Designing a nanobody against a mycolicibacterial PASTA domain-containing protein

A binder to this PASTA domain-containing protein from Mycolicibacterium faces a site that is largely polar and mixed in charge. Acidic and basic side chains lie close together, among exposed backbone groups and only a few nonpolar residues. Water already serves such a surface well, so a binder must replace the hydrogen bonds it displaces and pair the charges it covers. The binder here is a 117-residue nanobody (VHH). Every structure and binding outcome below is computed, and none is measured.

Target sequence: MKKLLVAAMTVGMAVASSSTAAAEPSWTMPNLVGMDLQGAQDAIQSLTRGAVWFSGSTDLTGKGRAQIIDRNWQVCTSTPAAGATITTSTAVRFGVVRDTEKCP

Starting nanobody sequence: QVQLQESGGGLVQPGGSLRLSCAASGFLSRIKKLRWYRQAPGEEREFVAFIWSDDGDTNYADSVKGRFTISRDNGKNTLYLQMNSLKPEDTAVYFCVAIDDDGDHSWGQGTQVTVSS

Backbone model:
Amino acid sequence: MKKLLVAAMTVGMAVASSSTAAAEPSWTMPNLVGMDLQGAQDAIQSLTRGAVWFSGSTDLTGKGRAQIIDRNWQVCTSTPAAGATITTSTAVRFGVVRDTEKCP
Amino acid sequence: QVQLQESGGGLVQPGGSLRLSCAASGFLSRIKKLRWYRQAPGEEREFVAFIWSDDGDTNYADSVKGRFTISRDNGKNTLYLQMNSLKPEDTAVYFCVAIDDDGDHSWGQGTQVTVSS
């Protein structure tokens, strides 16, 4: 299910003399700490209507474990942090542990 | 393994309160974490809150902090979600989830919460 990104730049009511340049879409990074990794990645895709397609993740325990089944991992940190501006060029990454582990 | 049954959903006006319950049965000593999710039609599921079984540590989504409280009945196998100051955007099916010490997830069936005038 894709929501078409309707930017606030749909300026059908703007007069033709508007100099409103097509600004790059931007969003505010939500606080996804406590969410499972799958849900966090889905939230970014839903927020940005798919414009931010990929979100990375890293095992914070230092054990180098791959996140094969994302719903089994819990988000502890994000980069950028909650409240930061993200765009289509932003690298979104989550620091994670197993869902049965506490965040460091 | 663990069976979960939610209850307490219903229709409520904005500003109202509801208390959701999640009754757990089965191998309860293996539960490490209990979690509430919610999902509105056509939306992705959203984390609401969780509580750790061992020390009772809790975590809340920003959207519900200060309004919702996750808790467990003293000595009982029931998880609660007290929802105060309800808003239309809280309308969703609410699910409880148990995560056991092997990392297995057990889901309840969901209970509908509708906030509208």

Residues are numbered sequentially along each chain, without an antibody numbering scheme. In the starting model, the nanobody's framework lies against the target's Asn31 to Ser46 region, while its CDR loops reach the target's Gln74 and the loop from Asp99 to Lys102. Each variant is made from, and compared with, the best design so far, called the working design. All swaps are in the binder.

Variant 1. Lys32Arg changes a CDR1 lysine that rests against the target's Thr100. After this swap, the binder likely binds about as before. The arginine forms a hydrogen bond to the Thr100 backbone. Elsewhere, the binder's Tyr37 and Phe47 gain packing against the target's Met35 and Val33, respectively, while its Asp57 loses a salt bridge to the target's Lys102. The gains and losses may simply cancel. The starting sequence remains the working design.

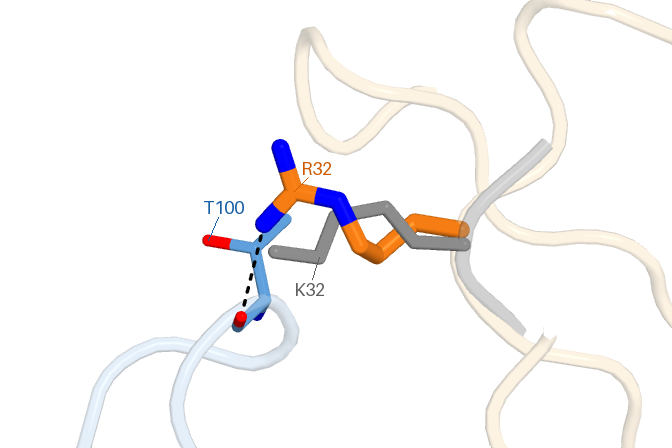
Lys32Arg beside the target's Thr100, with the old side chain gray, the new one orange and target residues blue, as in all the close-ups. Only one of the repeated predictions is pictured each time, with dashes for its possible hydrogen bonds; the text follows the consensus of the predictions, so the two can differ.

Variant 2. Asp54Ile replaces a CDR2 aspartate that forms a salt bridge with the target's Lys102. The predicted outcome is a loss of binding, and the complex can no longer be modelled with confidence. Isoleucine cannot pair with a lysine's charge, and its branched hydrocarbon may also fit poorly in this polar turn. The swap is discarded.

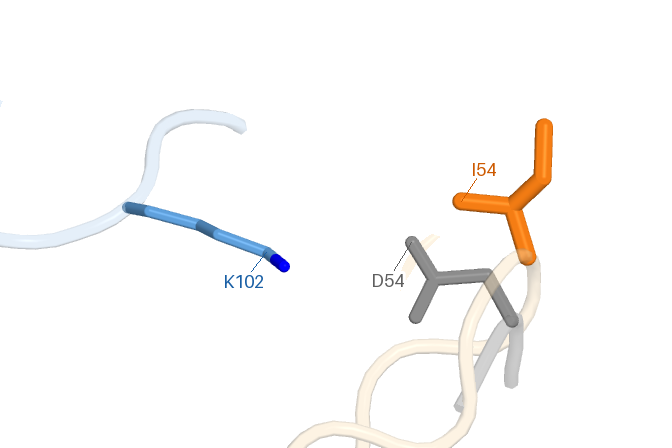
Asp54Ile and the target's Lys102.

Variant 3. Asp54Thr + Asp55Glu + Gly103His alters two CDR2 aspartates, both paired with the target's Lys102, and a CDR3 glycine that grazes the target's Asn72 and Thr100. The binder is expected to lose affinity relative to the working design, and no reliable arrangement of the complex emerges. Threonine removes a charge, glutamate extends one farther out, and histidine adds a ring where there was no side chain. Any of these could be responsible, and none is kept.

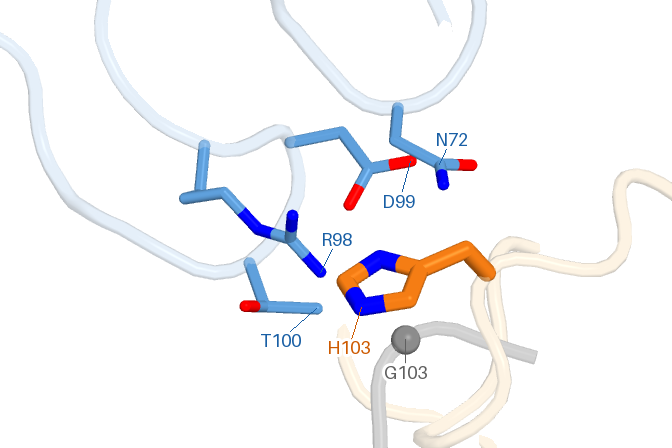
Gly103His among the target's Asn72, Arg98, Asp99 and Thr100.

Variant 4. Arg30Ser shortens a CDR1 residue that makes no lasting contact with the target. With this swap, the binder appears in the model to bind about as tightly. Serine also stays clear of the target, although the binder's His105 now leans on the target's Arg71. Position 30 seems to need neither length nor positive charge. The working design is unchanged.

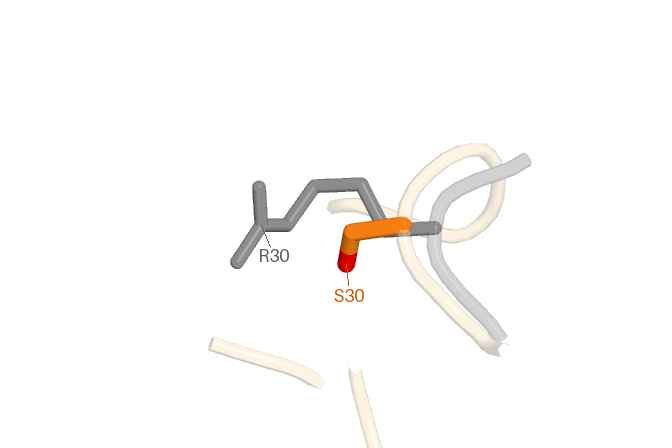
Arg30Ser, with no target residue near enough to draw.

Variant 5. Arg30Ser + Lys32Arg + Asp100Ile combines the two CDR1 swaps already seen with a change to a CDR3 aspartate that only brushes the target's Thr100. Predicted binding improves. Ser30 remains out of contact, and Arg32 and Ile100 touch Thr100 only lightly. The binder's Tyr37 gains packing on the target's Met35, while its Asp62 stops packing on the target's Asn31. These small shifts do not explain the gain. Since each CDR1 swap is neutral alone, it is tempting to credit Asp100Ile, which removes a charge near an acidic target loop. That swap is never tested by itself, however, and the three may act together. All three enter the working design.

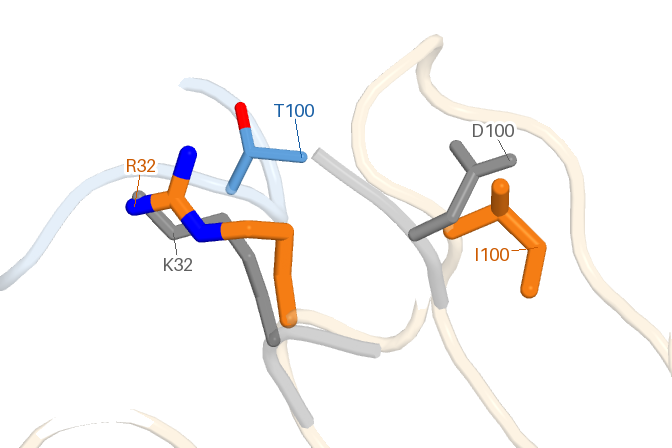
Lys32Arg and Asp100Ile around the target's Thr100.

Variant 6. His105Val replaces a CDR3 histidine that hydrogen-bonds to the target's Asp99. After this swap, the binder is predicted to bind more tightly. Valine makes no persistent contact with the target, so the contacts do not account for the result. Its preference for extended backbone may help to shape the base of CDR3, and Asp99 already has partners in the binder's Lys33 and Arg35. A hydrogen bond seen in a model can thus be dispensable. Val105 is carried forward.

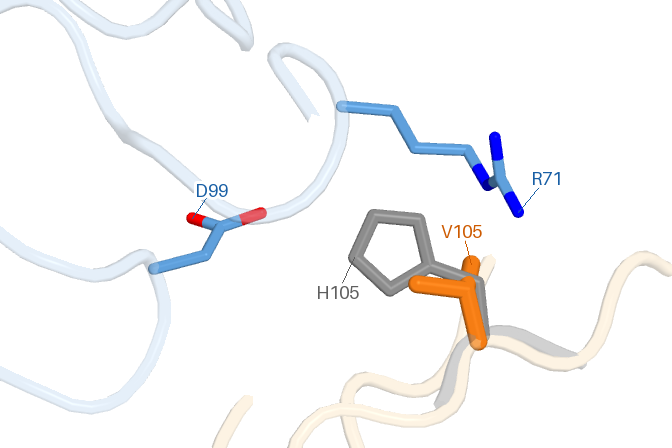
His105Val with the target's Arg71 and Asp99.

Variant 7. Asp101Glu lengthens a CDR3 side chain that lies at the edge of the target's Thr100. The computed outcome is no real change in binding. Glutamate makes the same glancing contact, and the added methylene presumably carries the same charge toward no new partner. The working design keeps Asp101.

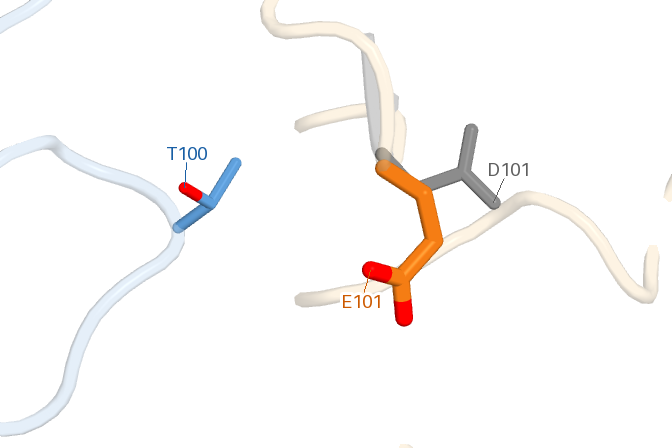
Asp101Glu next to the target's Thr100.

Variant 8. Arg32Lys + Arg35Gln + Phe50Tyr changes two CDR1 residues and one in CDR2. In the working design, Arg32 now packs on the target's Thr100 and hydrogen-bonds to its backbone. Arg35 hydrogen-bonds to the backbone of the target's Gly34 and forms a salt bridge with its Asp99, and Phe50 lies against its Gln74. The binder is expected to suffer a large loss in affinity, with no dependable placement on the target. Lysine served at position 32 in the starting design, so suspicion falls on the other swaps. Glutamine cannot supply the charge that pairs with Asp99, and tyrosine adds a hydroxyl that may not fit. Their effects cannot be separated, and the variant is dropped.

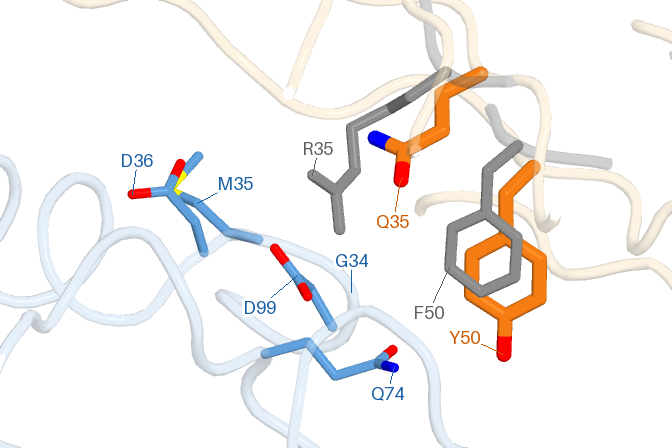
Arg35Gln and Phe50Tyr facing the target's Gly34, Met35, Asp36, Gln74 and Asp99.

Variant 9. Phe50Asn exchanges the CDR2 ring that packs on the target's Gln74 for a small amide. With this swap, the modelled binder appears to bind far less tightly. Asparagine only skims the target's Gly34 and Gln74. Because this is the sole change, the loss can be assigned to position 50. The phenyl ring probably fills space between the proteins and may brace neighboring binder side chains, which a short polar group would do poorly. Even a polar target residue can be well served by a nonpolar partner. Phe50 stays.

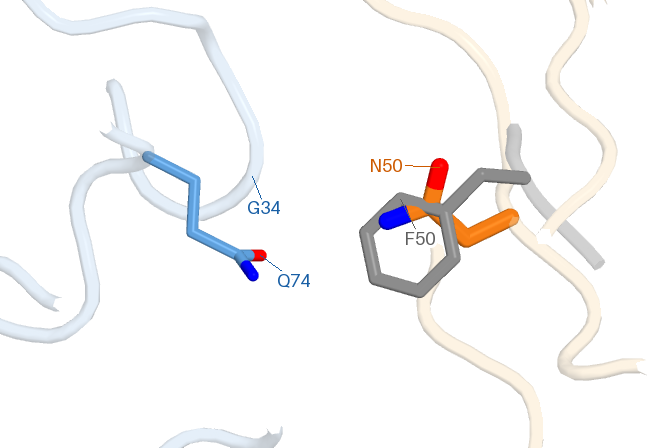
Phe50Asn opposite the target's Gly34 and Gln74.

Variant 10. Phe50Ser + Trp52Tyr + Asp55Ser alters three CDR2 residues. Phe50 packs on the target's Gln74, Trp52 lies along its Thr100, Glu101 and Lys102, and Asp55 forms a salt bridge with that lysine. Predicted binding is sharply reduced, and the model gives no trustworthy complex. By analogy with variant 9, serine at position 50 might be enough to cause this, but the smaller ring at 52 and the missing charge at 55 could also contribute. None of the swaps is retained.

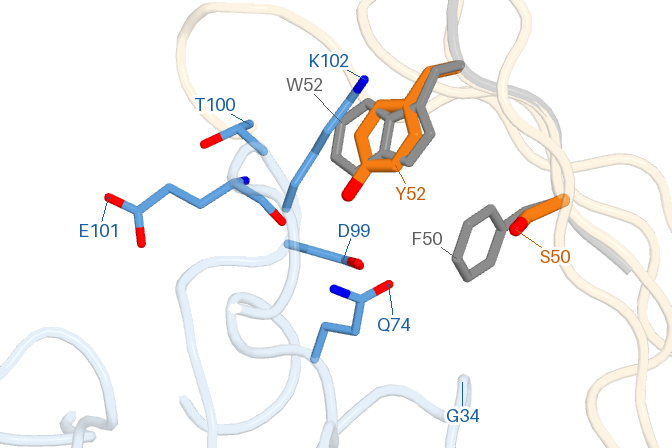
Phe50Ser and Trp52Tyr, overlaid on the earlier design's pose, with the target's Gly34, Gln74 and Asp99 to Lys102.

Variant 11. Trp52Tyr + Asp57Gln + Ile100Thr again changes the tryptophan that covers the target's Thr100 to Lys102. The binder's Asp57, in CDR2, has only marginal contact with Lys102, as its Ile100 has with Thr100. After these swaps, the binder likely binds much more loosely, and its position on the target is uncertain. Trp52 has the most contact to lose, which suggests that tyrosine cannot cover the loop as the broader indole does. Ile100 arrived with an earlier gain, though, so its removal may matter too, as may the loss of charge at 57. The working design stands.

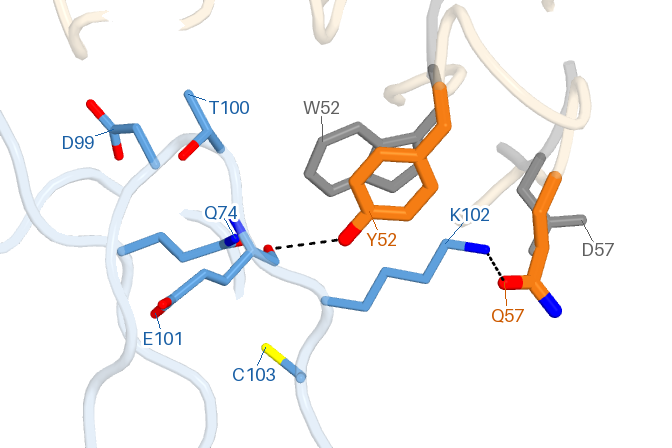
Trp52Tyr and Asp57Gln near the target's Gln74 and Asp99 to Cys103.

Variant 12. Ile31Phe enlarges a CDR1 residue that has no regular contact with the target. The predicted outcome is a gain in binding. Phenylalanine does not engage the target either, but the binder's Asp102, in CDR3, now forms a salt bridge with the target's Arg98. The effect is probably indirect: the ring may pack within the nanobody and settle the loops so that this charge pair can form. Phe31 joins the working design.

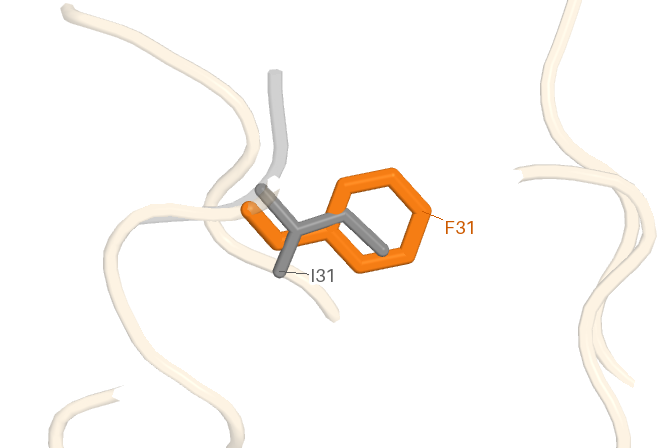
Ile31Phe, with no target residue close enough to show.

Variant 13. Asp54Glu + Asp55Lys + Gly103Ser returns to the acidic CDR2 turn and the CDR3 glycine. The binder's Asp54 now only grazes the target's Lys102, Asp55 holds the salt bridge to it, and Gly103 just reaches the target's Asn72. The binder is expected to lose much of its affinity, and no convincing complex is found. Placing lysine at 55 turns an attraction to Lys102 into a repulsion, the most evident liability. Yet variant 3 also changes these three positions and falls short while keeping an acid at 55, so side-chain length or loop geometry may matter as well. The swaps are set aside.

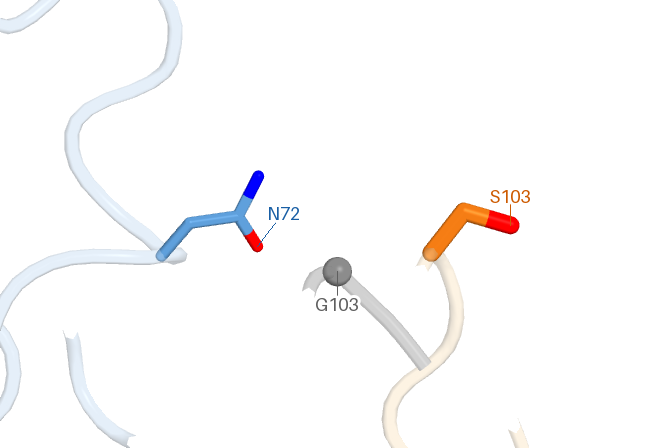
Gly103Ser, overlaid on the earlier design's pose, beside the target's Asn72.

Variant 14. Arg35Leu + Trp52Asn + Asp57Trp replaces the arginine that links the target's Gly34 and Asp99, the tryptophan on its Thr100 to Lys102 stretch, and an aspartate at the fringe of its Lys102. With these swaps, the binder appears in the prediction to bind far more weakly, without a well-defined position. Leucine offers neither charge nor side-chain hydrogen bonds, and asparagine offers little packing surface. A tryptophan at 57 apparently does not compensate and could itself interfere. This variant is not pursued.

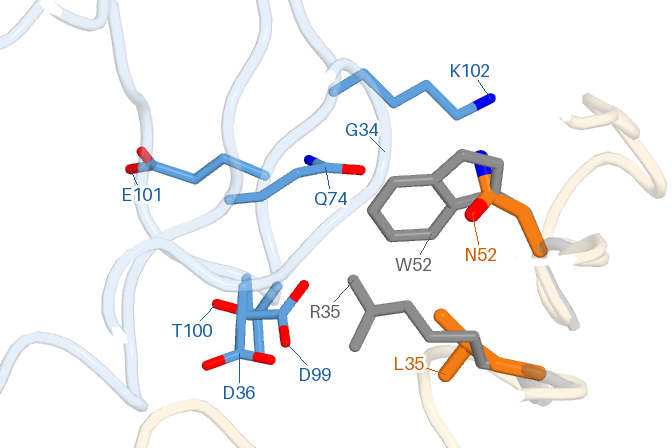
Arg35Leu and Trp52Asn, overlaid on the earlier design's pose, with the target's Gly34, Asp36, Gln74 and Asp99 to Lys102.

Variant 15. Trp52Arg + Asp55Phe + Asp101Tyr changes the CDR2 tryptophan and aspartate that both meet the target's Lys102, along with the CDR3 aspartate that brushes its Thr100. Computed binding falls steeply, and the binder cannot be placed with confidence. Arginine might in principle pair with the target's Glu101, but it also brings positive charge toward Lys102 just as the acid at 55 disappears. That is a plausible cause, though the bulk of Tyr101 cannot be excluded. The working design is retained.

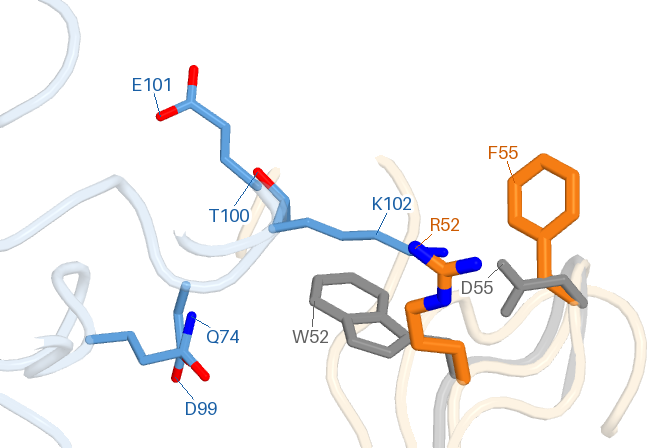
Trp52Arg and Asp55Phe, overlaid on the earlier design's pose, with the target's Gln74 and Asp99 to Lys102.

Variant 16. Lys33Gly + Phe50Gly + Asp102Phe alters one residue in each CDR. Lys33 hydrogen-bonds to the target's Gln74 and engages its Asp99 through packing, a backbone hydrogen bond and a salt bridge. Phe50 now lightly touches the target's Gly34 and Gln74, and Asp102 pairs with its Arg98. After these swaps, the binder likely binds far more loosely, and no credible complex remains. The glycines probably leave a hollow and loosen the backbone, while phenylalanine cannot pair with the charge of Arg98. The blame cannot be divided among them, and none is adopted.

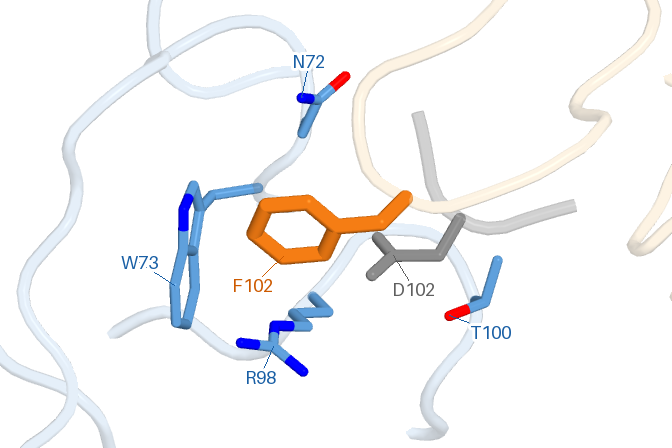
Asp102Phe, overlaid on the earlier design's pose, among the target's Asn72, Trp73, Arg98 and Thr100.

The best design overall is variant 12, which carries Arg30Ser + Ile31Phe + Lys32Arg + Asp100Ile + His105Val. It is predicted to bind far better than the starting nanobody, although its modelled interface is only moderately certain.

Final nanobody sequence: QVQLQESGGGLVQPGGSLRLSCAASGFLSSFRKLRWYRQAPGEEREFVAFIWSDDGDTNYADSVKGRFTISRDNGKNTLYLQMNSLKPEDTAVYFCVAIIDDGDVSWGQGTQVTVSS

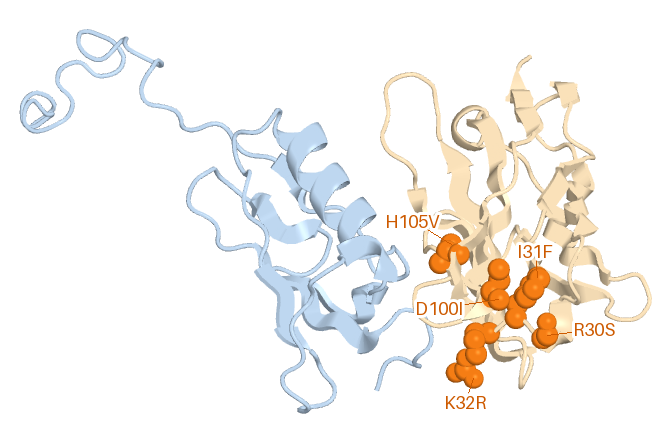
The whole final complex, with the target pale blue, the binder pale orange and the side chains that differ from the start shown as orange spheres.

The predictions favor a binder that answers the target's Arg98 to Lys102 stretch charge by charge. The binder's Lys33 and Arg35 supply long basic side chains for the target's Asp99, with further hydrogen bonds to Gln74 and the Gly34 backbone. Its Asp55 and Asp102 supply acids for the target's Lys102 and Arg98, and its Asp54 is preferred to isoleucine. Aromatic bulk is favored at Phe50, near the target's Gln74, and at Trp52, along its Thr100 to Lys102. Of these positions, only 50 and 54 are tested singly, so the case for the others rests on contacts and combined swaps.

The binder's Arg32 and Ile99 add contact with the target's Thr100 and Asp99, respectively. In the framework, Tyr37, Arg45 and Phe47 hold the target's Gly34 to Asp36, Asp62 hydrogen-bonds to its Asn31, and Glu44 packs on its helix despite lying near the like-charged Asp42. Neither Ile99 nor these framework residues are varied, so their best chemistry is unknown.

The predictions argue against shrinking the aromatic residues, removing paired charges or placing a positive group beside the target's Lys102. They favor keeping that core intact and making changes at its margins, where the nonpolar Phe31 and Val105 each improve computed binding without steadily touching the target.